# A minibinder on the surface of a halobacterial MarR regulator

The starting minibinder covered a mixed surface on its target, a MarR family transcriptional regulator from Halobacteria: a loop rich in leucine and valine, parts of nearby helices, and scattered charged side chains. All structures and binding effects described here were computed, and none is an experimental finding.

Target sequence: MTDSNDEPEWLTDTDKDVLRVLGTELVLSPSIIAENTDHSRVSISRRLNTLQAGGLVEKVDRGKYRITYDGFEIVSEPAETPDDISPDE

Starting binder sequence: SESRREIRRFLRRESRDVRIYYRFARRAGPGMDPEIREQIARKRRRILAEIRERFPDDPEIQAAADRIERLVDAGDPAALREMLRLLDLAERRV

Predicted complex (target, then binder):
């Protein structure tokens, strides 16, 4: 049983959106993440830098990011969110 | 041996991921990045294989998984919707 599933206090709502999309374990670029989170590419790039420094994402190639184990642990626990994705609606 | 709780957790997690894949498809339209499309296809095939392994004696689930894999291989956009339906069916069969 892990004791460190609590999210860091510094996470913004944008960070949570980034981690949720990367929680699929896809390798994504800032442009693709921006298109799928309704945030600007500049905002996403800034947050990816912070998330990387926090150890929650990693750059696996130039302009390509993947979630780390620590980042995945933050989004692996289901929580009630207003951003439920429903492709049928 | 895997418990019913563990199977249900697997199905719910994969359903969440497939819904995100569906959002990618809707937002990108016909111009989805081929690299992303291939990553999604690989994950979908893995999900189908894992469903087959957990429901080996369910002919309805097996037939649906086979049909969906053909849709994935053909690049048919219906594959994502049919995967969500299969995941819902599988959860009810746990």
């Amino acid at each position: 049983m892990t004791d460190s599933n609590d999210e860091p206090e510094w996470l913004t709502d944008t960070d949570k959106d980034v981690l949720r999309v990367l929680g699929t374990e896809l390798v994504l670029s800032p442009s693709i993440i921006a298109e799928n989170t309704d945030h600007s590419r500049v905002s996403i790039s800034r947050r990816l830098n912070t998330l990387q420094a926090g150890g929650l994402v990693e750059k696996v190639d130039r302009g390509k990011y993947r979630i780390t184990y620590d980042g995945f642990e933050i989004v692996s626990e289901p929580a009630e969110t207003p951003d439920d994705i429903s492709p049928d609606e | 041996s895997e418990s019913r709780r563990e199977i249900r957790r697997f199905l719910r997690r994969e359903s969440r991921d497939v819904r995100i894949y569906y959002r990618f498809a809707r937002r990108a339209g016909p111009g989805m990045d081929p690299e992303i499309r291939e990553q999604i296809a690989r994950k979908r095939r893995r999900i189908l294989a894992e469903i087959r392994e957990r429901f080996p004696d369910d002919p309805e689930i097996q037939a649906a998984a086979d049909r969906i894999e053909r849709l994935v291989d053909a690049g048919d956009p219906a594959a994502l919707r049919e995967m969500l339906r299969l995941l819902d069916l599988a959860e009810r069969r746990v």

Each candidate was made from, and compared with, the best design so far, called the parent.

## Positions outside the starting interface

The first candidate, D88R, replaced Asp88 in binder helix 4, which had no steady target contact. Put simply, the binder was predicted to stick about as before. Arg88 found no lasting partner either, which probably left the charge reversal little to act on, and the edit was not kept.

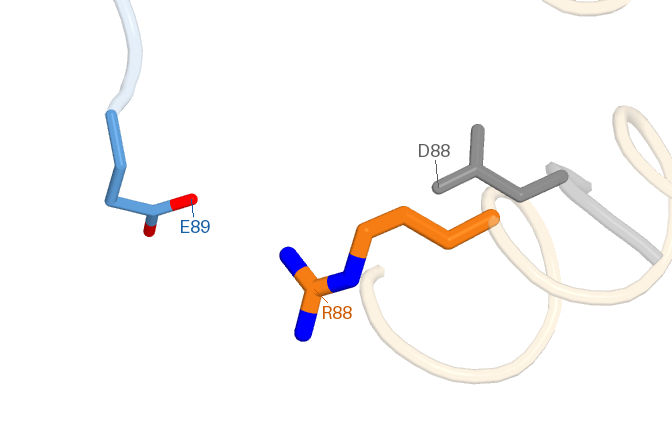
D88R is shown near target Glu89, with the old side chain gray, the new one orange and the target blue. Throughout, dashed lines are the polar contacts of just the one model drawn; the description keeps to bonds found in a majority of the models.

I61V shortened Ile61 in binder helix 3, also out of contact. After this edit, computed affinity was level with the parent's. Val61 stayed off the target, and although binder Ile36 now touched target Leu28, the parent was retained.

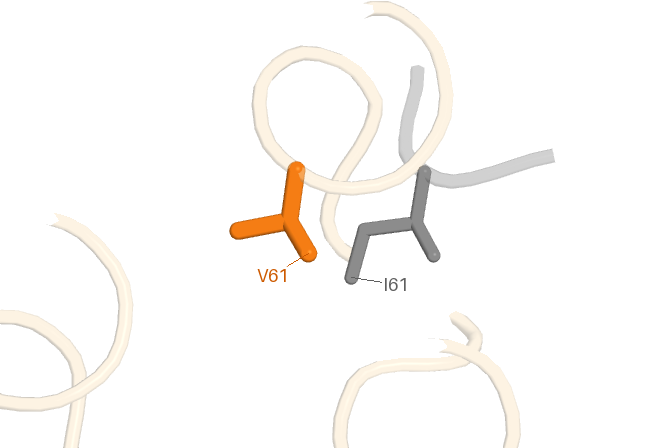
I61V is shown with no target residue close enough to draw.

## Helices 1 and 4

F24Y added a hydroxyl to binder Phe24, which lay in helix 1 against target Val21, Leu26, Leu28 and Asn36. In this variant, the modelled interaction was disfavoured. The binder could not be placed reliably and the edit was dropped. A longer, polar-tipped side chain may fit this largely nonpolar patch poorly.

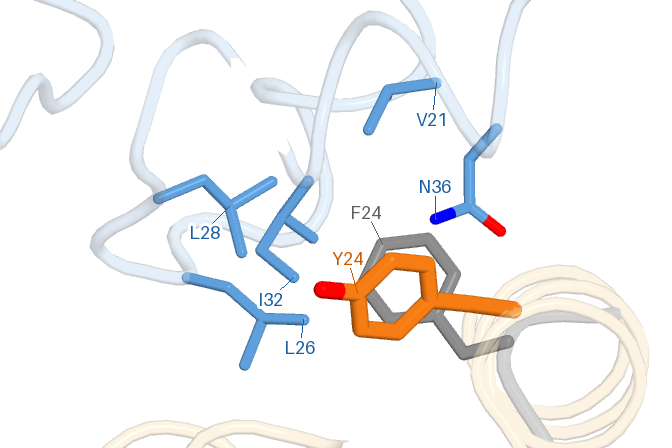
F24Y is laid onto the parent's pose beside target Val21, Leu26, Leu28, Ile32 and Asn36.

E91Y replaced Glu91 in binder helix 4, which had no regular partner. This form was predicted to grip about as tightly as the parent. The pose shifted, but Tyr91 made no steady contact, and the parent stood.

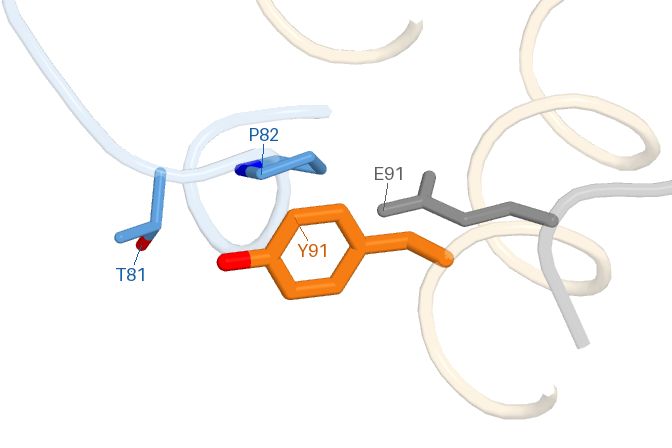
E91Y is shown near target Thr81 and Pro82.

R13F and Y21W together changed helix 1, where binder Arg13 rested on target Phe72 and binder Tyr21 on target Thr24 and Leu26. In short, the pair was expected to make the binder stick less tightly. No dependable pose emerged to show which edit was responsible, and both were discarded.

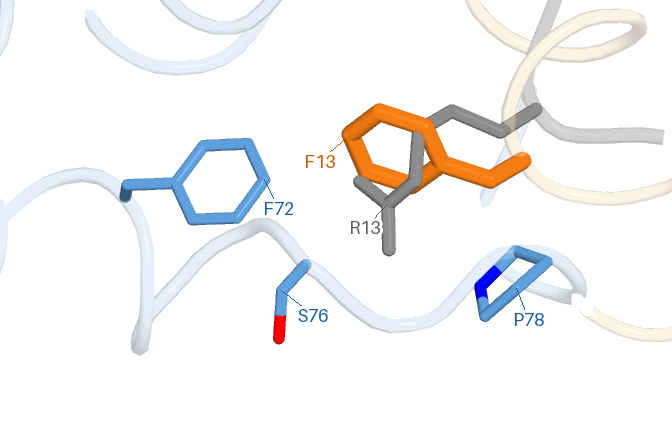
R13F is shown with target Phe72, Ser76 and Pro78.

The next candidate combined D88R and E91Y, replacing both of those unengaged helix 4 acids. After these edits, the binder showed a predicted gain in affinity and became the parent. Arg88 met target Pro82, and Tyr91 lay against Thr81 and Pro82, in the target's C-terminal tail. Helix 1 joined in: binder Arg12 and Ser15 touched target Thr81 and Pro82 respectively, and binder Arg19 formed a salt bridge with target Glu80. Neither edit had helped alone, so holding this acidic tail may have required both a more positive surface and a ring for proline to rest on.

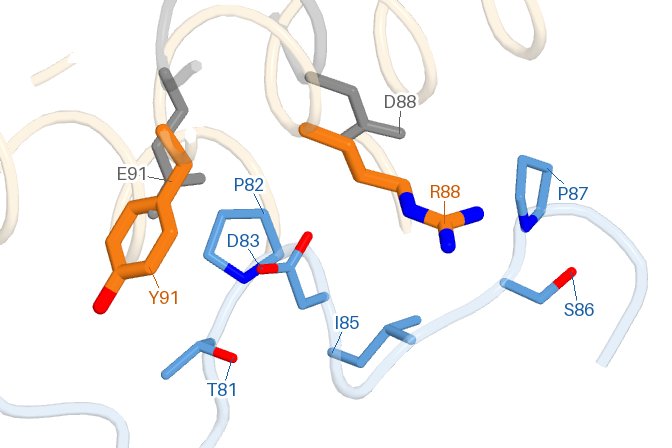
D88R and E91Y are shown with target Thr81, Pro82, Asp83, Ile85, Ser86 and Pro87.

## The target's Leu26 loop and acidic tail

F24Y returned alongside R92I. Binder Phe24 still occupied the patch around target Leu26, while binder Arg92 made a salt bridge with target Asp83. Under this variant, the computed interaction was strongly disfavoured, and neither edit was kept. There was no trustworthy pose. F24Y had already been harmful alone, and removing the bridge may have added to the cost.

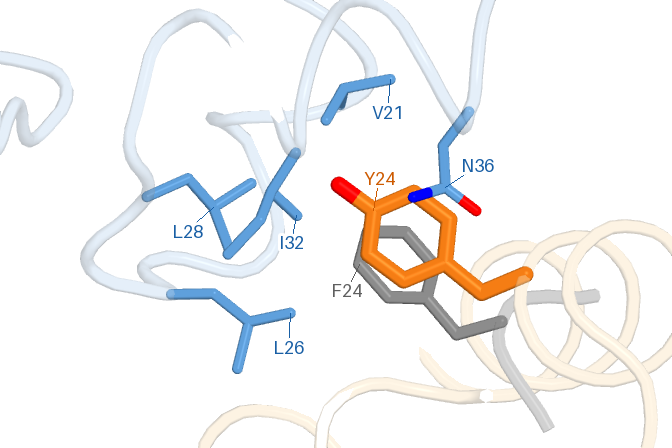
F24Y is shown among target Val21, Leu26, Leu28, Ile32 and Asn36.

R85D and R88E reversed two charges in helix 4, where binder Arg85 grazed target Pro87 and binder Arg88 contacted target Pro82. This form was predicted to grip less tightly and was set aside. Asp85 had no steady contact, Glu88 lay against target Ile85, and binder Arg12, Ser15 and Arg16 lost their packing against target Thr81, Pro82 and Pro78. The added acids probably repelled the acidic tail.

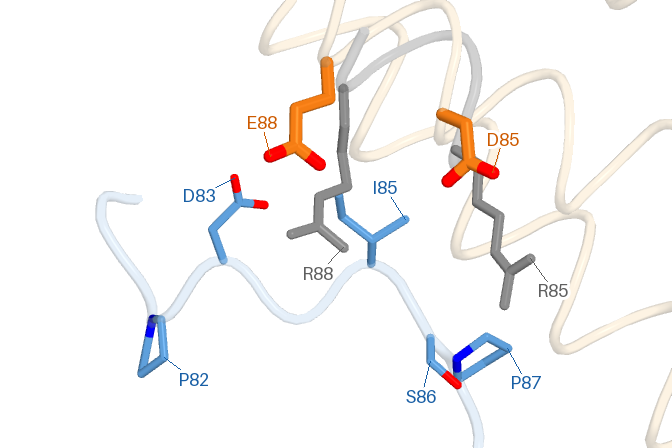
R88E and R85D are shown with target Pro82, Asp83, Ile85, Ser86 and Pro87.

R19Q came with Q39M. Binder Arg19 paired with target Glu80 and touched Ile85, while Gln39, in binder helix 2, lay against target Leu26 and Val27 and hydrogen-bonded to the Val27 backbone. Put simply, the modelled binder stuck far less tightly, so the parent remained. Gln19 still touched Ile85 and Met39 touched Leu26, but the salt bridge and hydrogen bond were gone. Glutamine lacks the charge for the first and methionine the amide for the second, and either loss could have mattered.

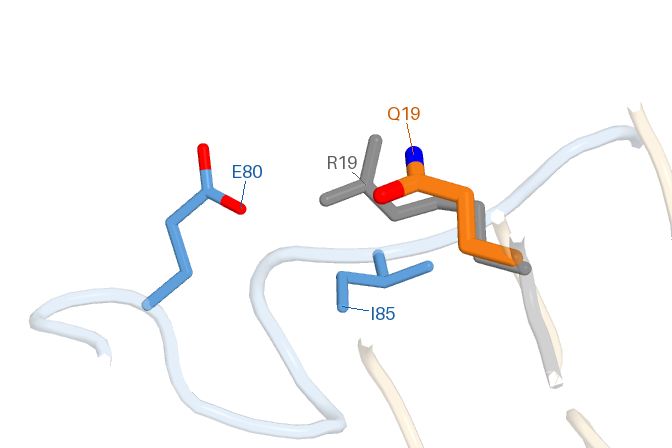
R19Q is shown with target Glu80 and Ile85.

F24M exchanged the binder ring that contacted target Val21, Leu26, Leu28 and Asn36 for an unbranched side chain. After this edit, predicted affinity rose greatly, and the candidate became the parent. Met24 retained only Leu26 and Asn36, and binder Arg16 lost its hydrogen bond to the backbone of target Val75, so the contacts did not explain the gain. Perhaps flexible methionine settled more comfortably than a rigid ring while remaining nonpolar.

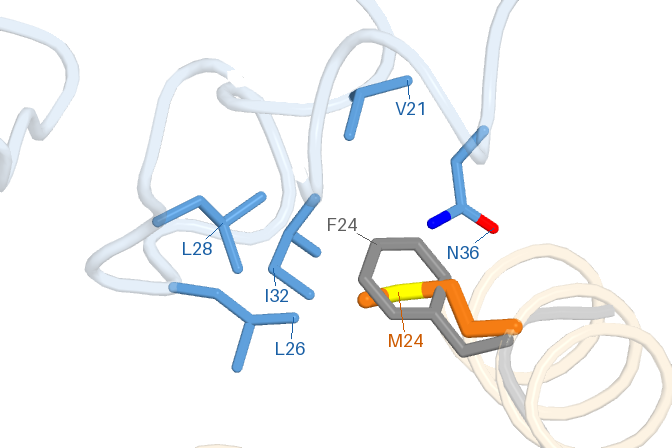
F24M is shown with target Val21, Leu26, Leu28, Ile32 and Asn36.

## Helix 1 around target Asn36

Y22F and R27H changed binder Tyr22, which touched target Glu89, and binder Arg27, which touched target Asn36 and hydrogen-bonded to the Glu35 backbone. With this pair, the predicted interaction was disfavoured, and both edits were dropped. Phe22 had no lasting contact, His27 hydrogen-bonded to Asn36 instead, and binder Arg16 moved its backbone bond from target Ser76 to Val75. The missing hydroxyl or histidine's shorter reach could have been responsible.

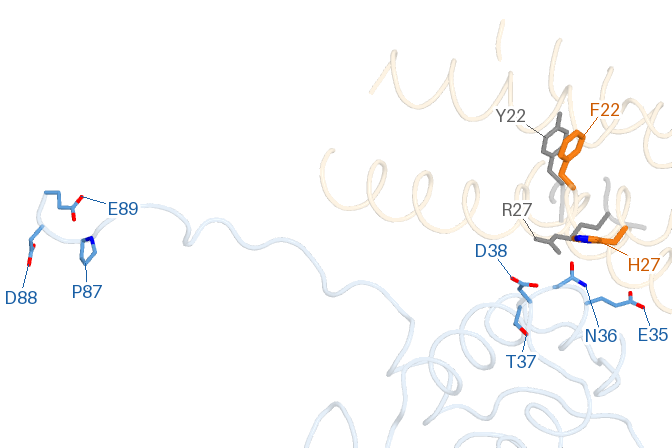
R27H and Y22F are shown with target Glu35 to Asp38 and Pro87 to Glu89.

M24Q and L87I altered binder Met24, which sat against target Leu26 and Asn36, and binder Leu87, which only brushed target Pro82. This form was computed to grip far less tightly and was rejected. It gave no reliable pose. A polar amide in the nonpolar patch would fit the earlier tyrosine result, although L87I could not be excluded as a cause.

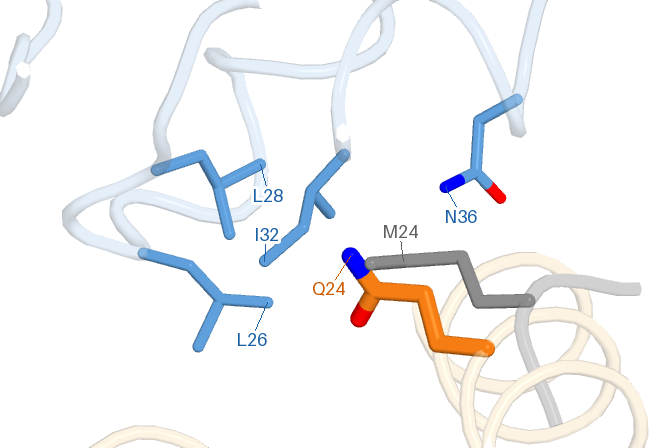
M24Q is shown with target Leu26, Leu28, Ile32 and Asn36.

## The tail prolines and helix 2

S15A and R81K changed binder Ser15 and Arg81, which rested on target Pro82 and Pro87 respectively. In short, the binder was expected to stick much as before, and the parent stayed. Ala15 and Lys81 kept those contacts, plausibly because one remained small and the other positive. Elsewhere, binder Arg12 reached target Glu80, binder Arg88 hydrogen-bonded to the Pro82 backbone, and binder Arg16 switched from target Ser76 to Val75.

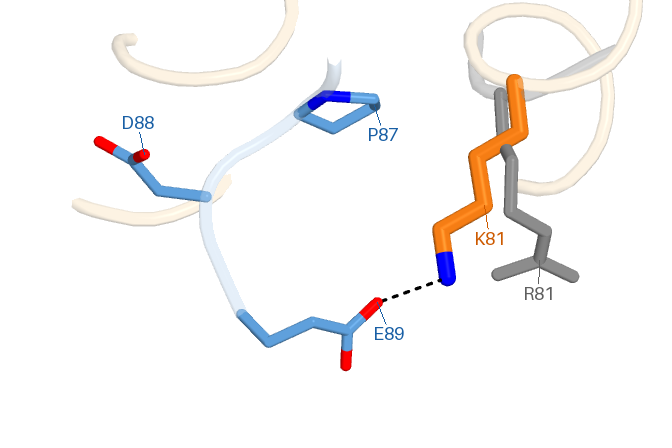
R81K is shown with target Pro87, Asp88 and Glu89.

Q39W and R92V replaced binder Gln39, which touched target Leu26 and bonded to the Val27 backbone, and binder Arg92, the partner of target Asp83. Under this variant, the modelled interaction was heavily disfavoured, and the edits were discarded. No convincing pose was found. Neither new side chain could supply its predecessor's polar bond, a likely cost that could not be divided between them.

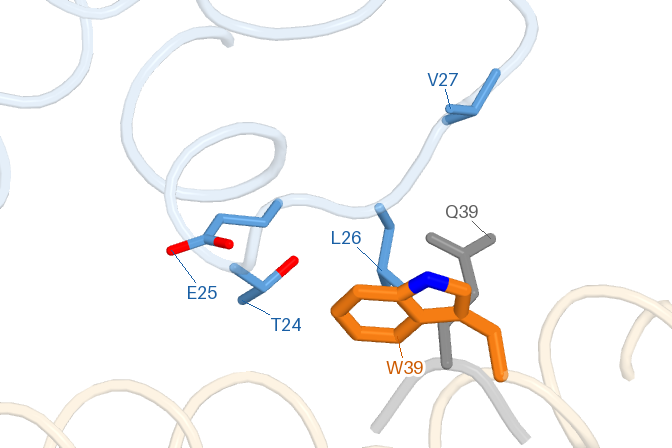
Q39W is shown with target Thr24, Glu25, Leu26 and Val27.

Y21S and I36V shrank binder Tyr21, lying against target Thr24 and Leu26, and binder Ile36, against target Leu28. This form was predicted to grip about as tightly and was not adopted. Ser21 lost contact, while Val36 still reached Leu28. Other contacts rearranged: binder Met24 gained target Ile32, and binder Lys43 traded packing against target Glu25 for a bond to the Thr24 backbone. Binder Gln39 left Leu26, and binder Arg88 lost its bond to the target Ile85 backbone. These changes may have roughly cancelled.

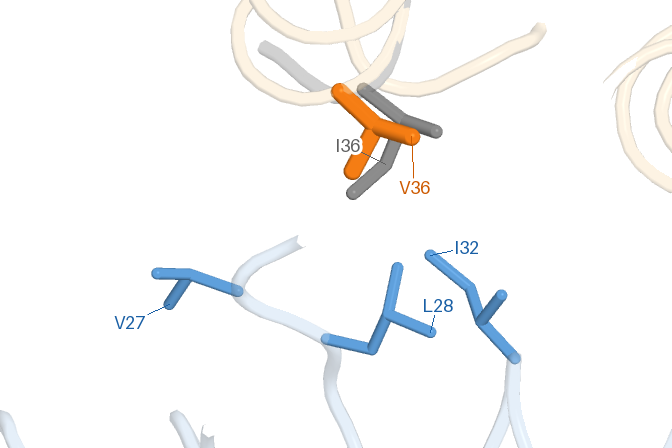
I36V is shown with target Val27, Leu28 and Ile32.

R81K was then tried alone, at the binder arginine resting on target Pro87. After this edit, computed affinity matched the parent's, and the parent was kept. Lys81 only skimmed target Pro87 and Asp88, suggesting that close packing here contributed little.

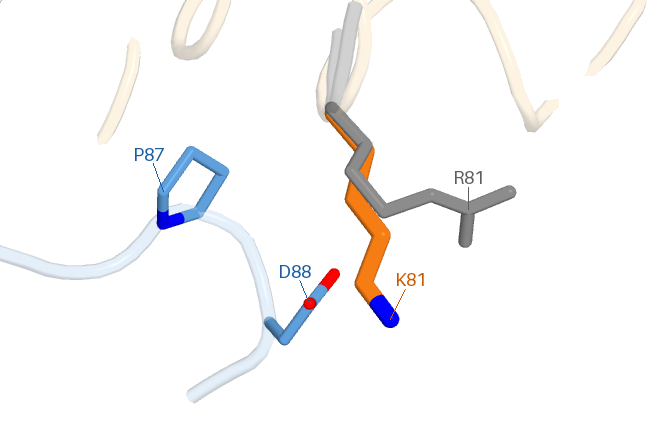
R81K is shown with target Pro87 and Asp88.

## The whole interface

The best design carried D88R, E91Y and F24M. It had a confidently modelled interface and was predicted to bind far better than the starting binder.

Final binder sequence: SESRREIRRFLRRESRDVRIYYRMARRAGPGMDPEIREQIARKRRRILAEIRERFPDDPEIQAAADRIERLVDAGDPAALREMLRLLRLAYRRV

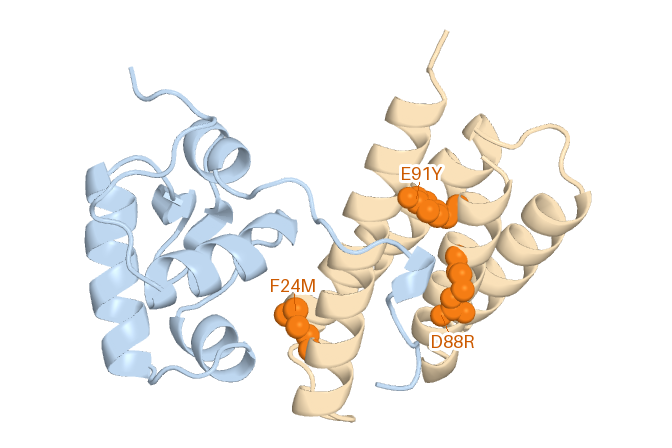
The final complex is shown with the target pale blue, the binder pale orange and the side chains changed by F24M, D88R and E91Y as orange spheres.

The predictions favoured a binder that held both the target's Leu26 loop and its acidic tail. At the loop, binder position 24 did best with flexible, nonpolar methionine, in a surface that also included binder Ile20, Ile36 and Ile40. At the tail, they favoured positive Arg88 together with aromatic Tyr91 around target Pro82.

They also supported keeping the binder's Gln39 and Arg27 for hydrogen bonds to the target backbone, and its Arg19 and Arg92 for salt bridges, although that evidence came only from paired edits. Binder positions 15, 21 and 36 tolerated smaller residues in the combinations tried, and position 81 accepted lysine. The changes to avoid, on these predictions, were polar groups at position 24, added acids facing the tail, and side chains unable to preserve those hydrogen bonds and salt bridges.